The binder covered a surface of a Desulfobacterales nucleotidase where helices bearing aromatic and aliphatic side chains meet loops rich in charged and polar residues. All effects described here were computed from modelled structures, and none was confirmed by experiment.

Target sequence: MIPLASVAFDIDGVVADTMRLFIHIARENYHMHFRYEDITHYDLTKCLGIEFKVMWDIIEKILTGDHDAPLRPIDGAPTVLQKLSQKSDCLLFVTARPDANALESWFAETLQLPESRYKIVATGDFEQKAAVLKEHHIRYFVEDRMETCRLLNEKGFVPIVFRQPWNRQSHTFIEVSTWDEINALINETEN

Starting binder, a 65-residue minibinder: MRSEFRRRARRLARRLRRYDGPRLRRGARHLRRMLRRGHDPGGFSDLIILVYYHRNYKRFVAARR

Backbone model:
């Protein structure tokens, strides 16, 4: 059982299904068809056969909201986060994005969590995540980026890898595939 | 793409140093730190960071000089 007060969460690829939105925009605006399982590397040009300019344009659309489909949550995230928010004074989310404003709006509209029940910290830098985690007395961090997991572990944190096609490298960290598994780690597994 | 990411990040960091603004100075420091520390700057979240600062630079350059 992991104390909820000692846990924080990444957003992109953990709470927000940003990569499915990427795939949607690629299909609708650029006529490029990718499967989620095709994203086997965090550097998309190594797995998708996509020009850097197109990848840049899609990211820009995601950041500005210039897209037809909404950003969807990762399956199970809203339900589990709503349950966890009732057990914590304030859930902590830490993102490498430089600015949290769009994500705060998205949390309110999509996750329907009361603003008093969570805090989003936008670091703009993966190394700044460690300082934020230390400041908030966090021990466990749910993260989809393997390189970030390794760096946090070197600094004494316990990464929890959120399984994605782009993080299948060999590792020894705790791994979850679903939000139900995150919930089970925090609330002891029931058989 | 890694090489392209590094080239764009260096160019942007140099441009951001020319402007008087805490957000732009913070952006330049973050980009230089990423490049200096040797982590893979071609990853998805690093690209988000690069695109974000590139967009803000373009808006600030267009504003006034």
């Amino acid at each position: 059982m992991i104390p909820l007060a000692s846990v924080a969460f990444d957003i992109d690829g953990v709470v927000a299904d940003t990569m499915r939105l990427f795939i949607h925009i690629a299909r609708e605006n650029y006529h490029m068809h990718f499967r989620y399982e095709d994203i086997t590397h965090y550097d998309l040009t190594k797995c998708l056969g996509i020009e850097f300019k197109v990848m840049w344009d899609i990211i820009e659309k995601i950041l500005t909201g210039d897209h037809d489909a909404p950003l969807r949550p990762i399956d199970g995230a809203p339900t589990v986060l709503q349950k966890l928010s009732q057990k914590s004074d304030c859930l902590l989310f830490v993102t490498a994005r430089p600015d949290a404003n769009a994500l705060e709006s998205w949390f309110a509209e999509t996750l329907q969590l009361p603003e008093s029940r969570y805090k989003i910290v936008a670091t703009g830098d993966f190394e700044q995540k460690a300082a934020v985690l230390k400041e908030h007395h966090i021990r466990y961090f749910v993260e989809d980026r393997m390189e970030t997991c390794r760096l946090l572990n070197e600094k004494g944190f316990v990464p929890i890898v959120f399984r994605q096609p782009w993080n299948r490298q060999s590792h020894t960290f705790i791994e979850v595939s679903t939000w139900d598994e995150i919930n089970a780690l925090i609330n002891e597994t029931e058989n | 793409m890694r090489s392209e990411f590094r080239r764009r990040a260096r160019r942007l960091a140099r441009r951001l140093r020319r402007y008087d603004g805490p957000r732009l100075r913070r952006g330049a420091r973050h980009l230089r730190r990423m490049l200096r520390r040797g982590h893979d700057p071609g990853g998805f979240s690093d690209l988000i960071i690069l695109v974000y600062y590139h967009r803000n630079y373009k808006r600030f350059v267009a504003a006034r000089r």

Each design made substitutions in the best binder so far, called the working design, and was compared with it.

The first design changed Glu4 to Arg, Gly43 to Ser and Leu50 to Glu, and came out behind in the prediction. Glu4 had rested on the target's Phe52, Leu50 on its Trp56, and loop residue Gly43 had grazed its Tyr42 and Asp43. The variant could not be placed reliably. A charge against tryptophan may have been costly, but the substitutions were not tested separately.

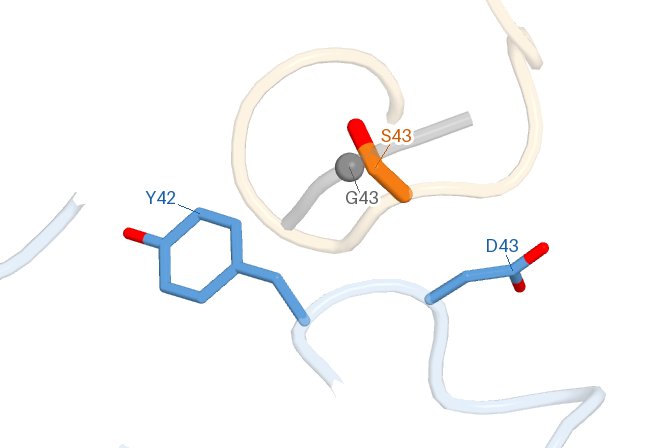
Gly43 to Ser near the target's Tyr42 and Asp43, with the old side chain gray, the new one orange and target residues blue. Each close-up shows one of several predicted models, with close polar atoms joined by dashes; the text goes by what most predictions agree on, which may be fewer bonds.

With Leu47 to Met, in the binder's third helix, the modelled interaction got much stronger. Leucine had touched the target's Phe52, Met55 and Ile59; methionine kept Phe52 and Met55 and reached Trp56 in place of Ile59. Its longer, unbranched chain probably fitted this hydrophobic patch better. The binder's Ser45 also gained a hydrogen bond to the target's Arg145. This became the working design.

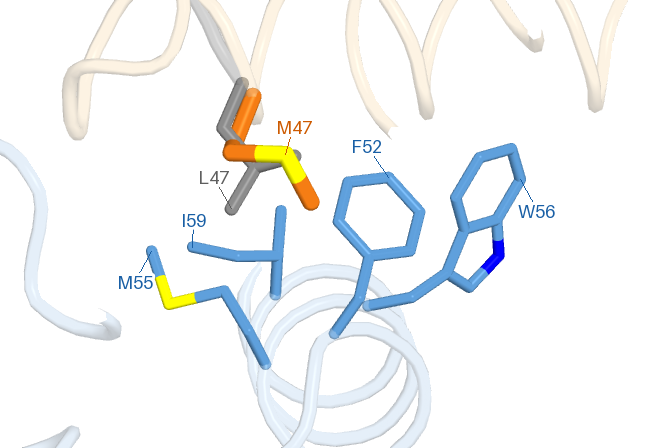
Leu47 to Met among the target's Phe52, Met55, Trp56 and Ile59.

Asp40 to His, Gly42 to Arg and Gly43 to Gln together were expected to reduce affinity sharply. In this binder loop, Asp40 had formed a salt bridge with the target's Lys46, and both glycines had brushed its Asp43. No dependable binding position emerged. Glycine permits tight turns and close approaches, which larger residues may have prevented.

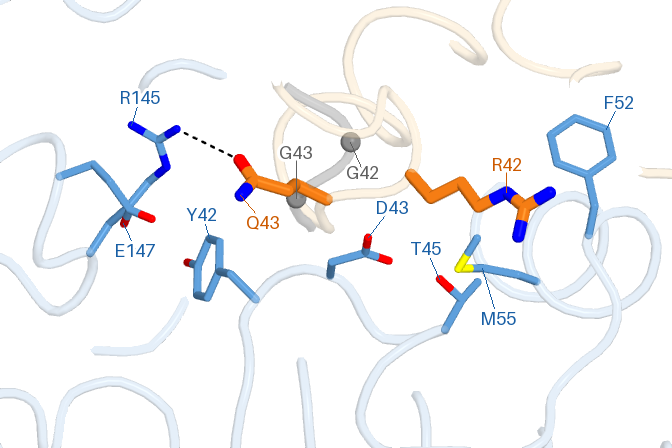
Gly43 to Gln and Gly42 to Arg, with target residues including Tyr42, Asp43 and Arg145.

When His30 to Ser, Asp40 to Glu and Ile49 to Thr were combined, the modelled interface improved. In the second helix, His30 had lain against the target's Gly124 and Asp125, whereas serine hydrogen-bonded to Asp125. Thr49 traded isoleucine's contact with the target's Pro98 for a hydrogen bond to the Gly124 backbone. Glu40 only skimmed the target's Lys46, losing the salt bridge. Small hydroxyl groups plausibly suited this polar loop, though no single substitution could be credited. All three entered the working design.

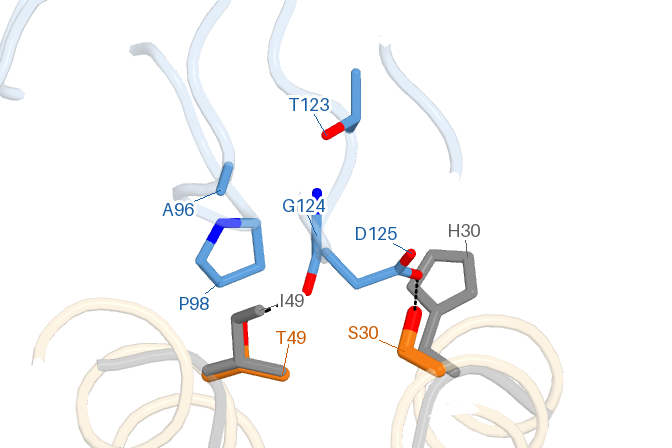
His30 to Ser and Ile49 to Thr beside the target's Ala96, Pro98, Thr123, Gly124 and Asp125.

His54 to Tyr left the prediction essentially unchanged. Either ring lay against the target's Trp56, and tyrosine found no new partner, so the working design kept histidine.

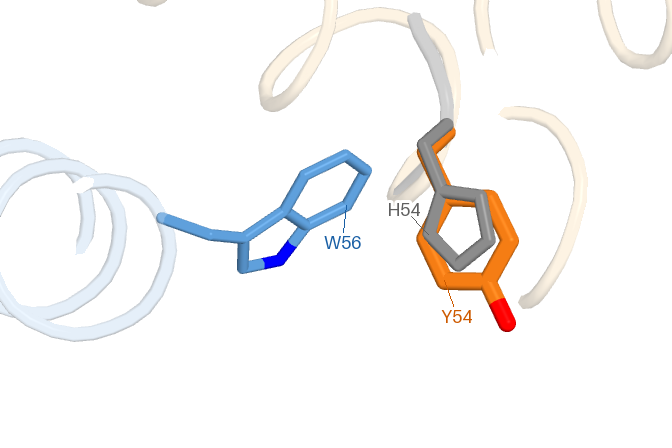
His54 to Tyr against the target's Trp56.

Another design joined Arg2 to Ser, His54 to Tyr and Asn56 to Lys, and came out about level in the prediction. Tyr54 again met the target's Trp56, while binder positions 2 and 56 had no consistent partner before or after. None was carried forward.

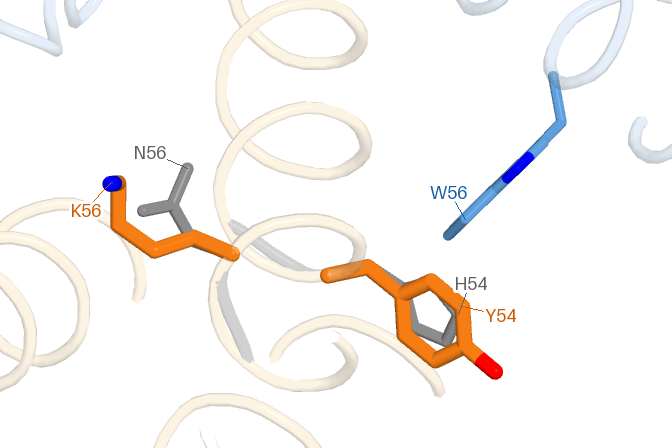
His54 to Tyr and Asn56 to Lys, shown with the target's Trp56.

After Ser30 to Thr, Phe44 to Leu and Tyr52 to Glu, the modelled interface deteriorated badly. Phe44, in the third helix, had nestled among the target's Thr18, Met19, Phe22, Tyr42, Leu44, Met55 and Ile59, with a backbone hydrogen bond to Tyr42. Leucine retained only Thr18, Met19 and Phe22. Thr30 kept the bond to the target's Asp125 and added one to Gly124. Glu52, like tyrosine, touched the target's Pro98, and it bonded to the Asp99 backbone. An underfilled pocket seemed the likeliest cause, although burying glutamate near the target's Leu63 could have contributed.

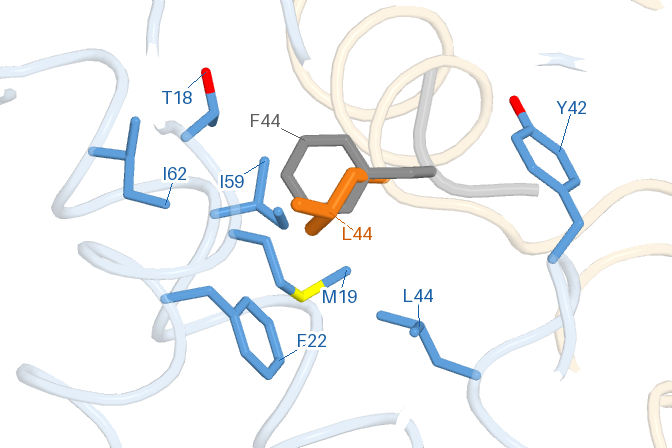
Phe44 to Leu with the target's Thr18, Met19, Phe22, Tyr42, Leu44, Ile59 and Ile62.

A design carrying Gly42 to Asn, Asp46 to Ile and Val51 to Leu fell far behind in the prediction. Gly42 had sat lightly by the target's Asp43, Asp46 had paired with its Arg145, and Val51 had fitted among its Trp56, Ile59, Glu60 and Leu63. The variant's placement was uncertain. Isoleucine cannot form that salt bridge, and leucine might have crowded the valine site, but their separate effects were unknown.

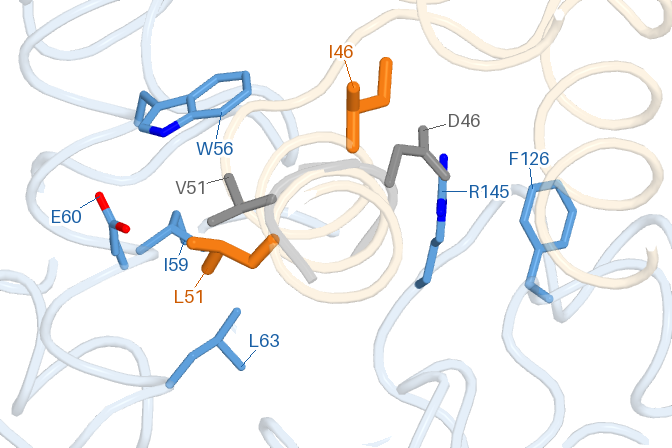
Val51 to Leu and Asp46 to Ile, laid onto the earlier design's pose, with the target's Trp56, Ile59, Glu60, Leu63, Phe126 and Arg145.

Met34 to Ser, on its own, weakened the modelled interaction. From the second helix, methionine had leaned on the target's Asp125, while serine held no lasting contact. New hydrogen bonds elsewhere did not compensate, suggesting that some bulk was useful here.

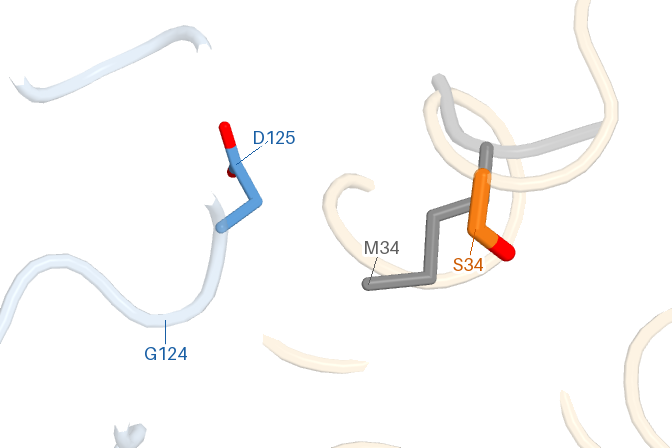
Met34 to Ser near the target's Gly124 and Asp125.

Glu4 to Val was expected to leave affinity much as it was. Both side chains touched the target's Phe52 from the first helix, so this contact apparently did not need a carboxylate. Glu4 stayed.

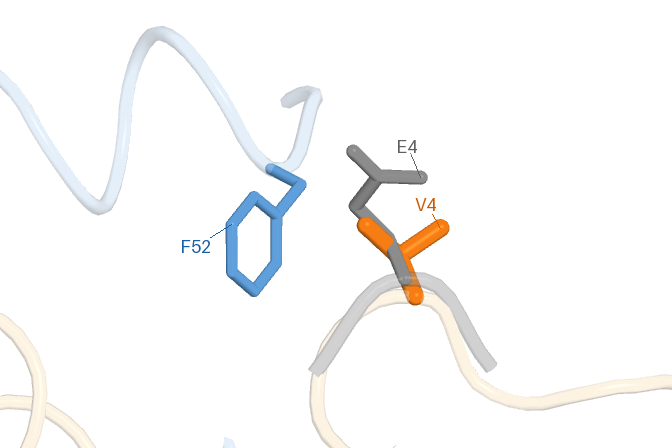
Glu4 to Val beside the target's Phe52.

For Arg55 to Pro, the expected reduction in affinity was large. Arginine had lain along the target's Glu60 and Thr64 and formed a salt bridge with Glu60. With proline, no trustworthy arrangement was found. Proline has no charge and no backbone amide hydrogen, so it probably both removed the pairing and disturbed the third helix.

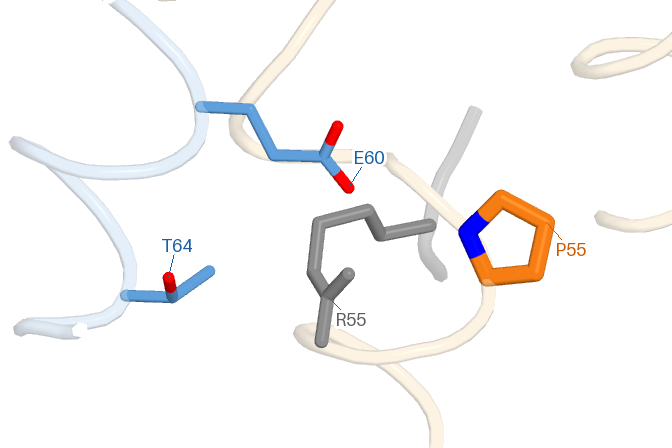
Arg55 to Pro opposite the target's Glu60 and Thr64.

Combining Phe44 to Asp, Ser45 to Ala and Ile48 to Tyr made the modelled interaction much weaker. Of phenylalanine's partners on the target, aspartate kept only Met19. Alanine lost serine's hydrogen bonds to the target's Tyr42 and Arg145. Tyr48 preserved isoleucine's contacts with the target's Ile59, Leu63 and Arg97 and added Ile62. As with Leu44, poor filling of the pocket was a plausible cause, now compounded by charge and lost hydrogen bonds.

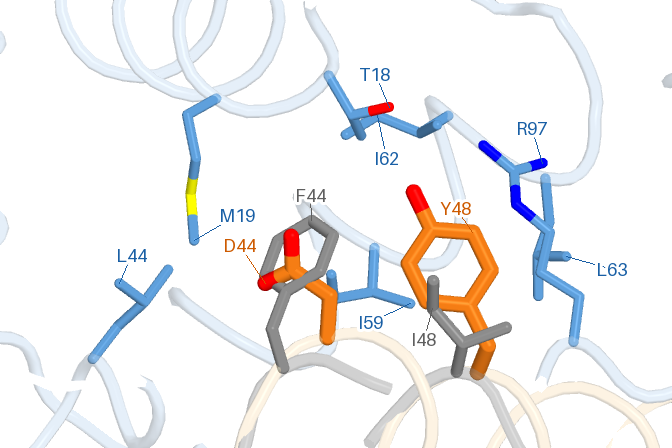
Phe44 to Asp and Ile48 to Tyr with the target's Thr18, Met19, Leu44, Ile59, Ile62, Leu63 and Arg97.

Phe5 to Tyr, Ser30 to Arg and Met47 to Val put the design behind in the prediction. Tyr5 still touched the target's Phe52, and Arg30 replaced serine's hydrogen bond to its Asp125 with a salt bridge. Val47 met the target's Ile59 rather than Trp56, as leucine had. That fitted the idea that reach mattered at position 47, without isolating it.

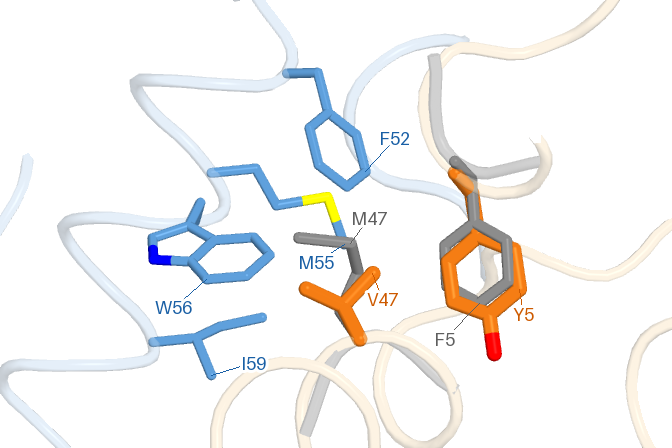
Met47 to Val and Phe5 to Tyr with the target's Phe52, Met55, Trp56 and Ile59.

With Ser45 to Gly, Leu50 to Arg and His54 to Phe, the modelled interface deteriorated severely. Ser45 had bonded to the target's Tyr42 and Arg145, while Leu50 and His54 had flanked its Trp56. The variant settled into no convincing position. Since tyrosine had been tolerated at 54, suspicion fell more on the helix-loosening glycine and on another charge at 50.

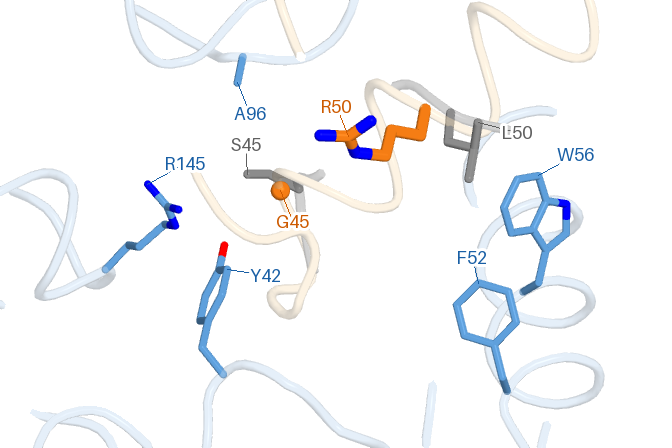
Ser45 to Gly and Leu50 to Arg with the target's Tyr42, Phe52, Trp56, Ala96 and Arg145.

Lys58 to Val made no appreciable difference to the prediction. Neither residue engaged the target steadily. The binder's Ser30 lost its hydrogen bond to the target's Asp125, for no evident reason, and the substitution was not kept.

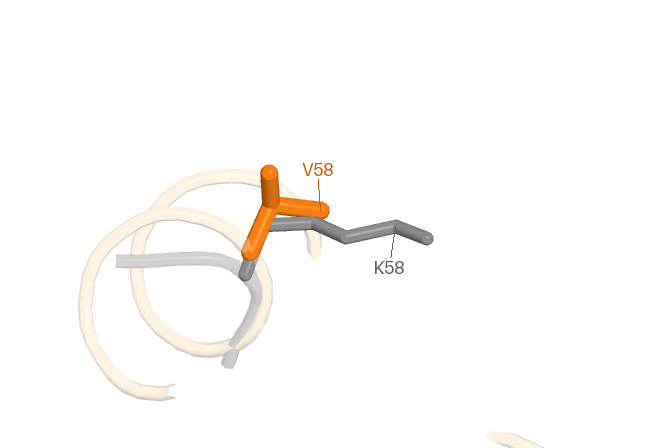
Lys58 to Val, with no target residue close enough to be drawn.

Under Met34 to Ile, the modelled interaction held steady. Isoleucine rested on the target's Asp125 as methionine had. Set beside the serine result, this suggested that a sizeable nonpolar side chain mattered more than its exact shape. Met34 remained.

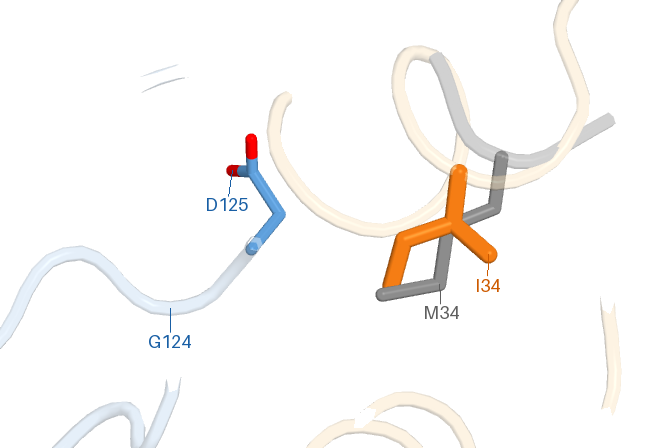
Met34 to Ile near the target's Gly124 and Asp125.

The best design overall carried His30 to Ser, Asp40 to Glu, Leu47 to Met and Ile49 to Thr. It came out far ahead of the start in the prediction, with a confidently modelled interface.

Final binder sequence: MRSEFRRRARRLARRLRRYDGPRLRRGARSLRRMLRRGHEPGGFSDMITLVYYHRNYKRFVAARR

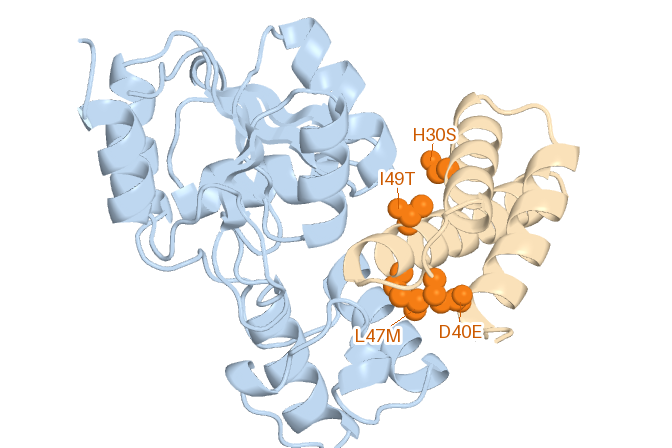
The whole final complex, with the target pale blue, the binder pale orange and side chains that differ from the start as orange spheres.

The predictions favored a binder whose third helix covered the target's hydrophobic face. Methionine at binder position 47, reaching the target's Phe52, Met55 and Trp56, was the clearest single gain. The best design also had phenylalanine at 44 in the pocket around the target's Met19 and Phe22, and nonpolar residues at 48, 50 and 51 against its Trp56, Ile59 and Leu63. Around that core, the predictions favored small hydroxyl residues at 30 and 49 facing the target's Gly124 and Asp125, methionine or isoleucine at 34, Ser45 and Asp46 toward its Arg145, and Arg55 toward its Glu60. Binder positions 2, 4, 54, 56 and 58 accepted certain replacements without benefit.

The predictions argued directly against proline at 55 and serine at 34. Less certainly, because these came in groups, they argued against shrinking Phe44, placing a charge at 50, and replacing the loop glycines at 42 and 43.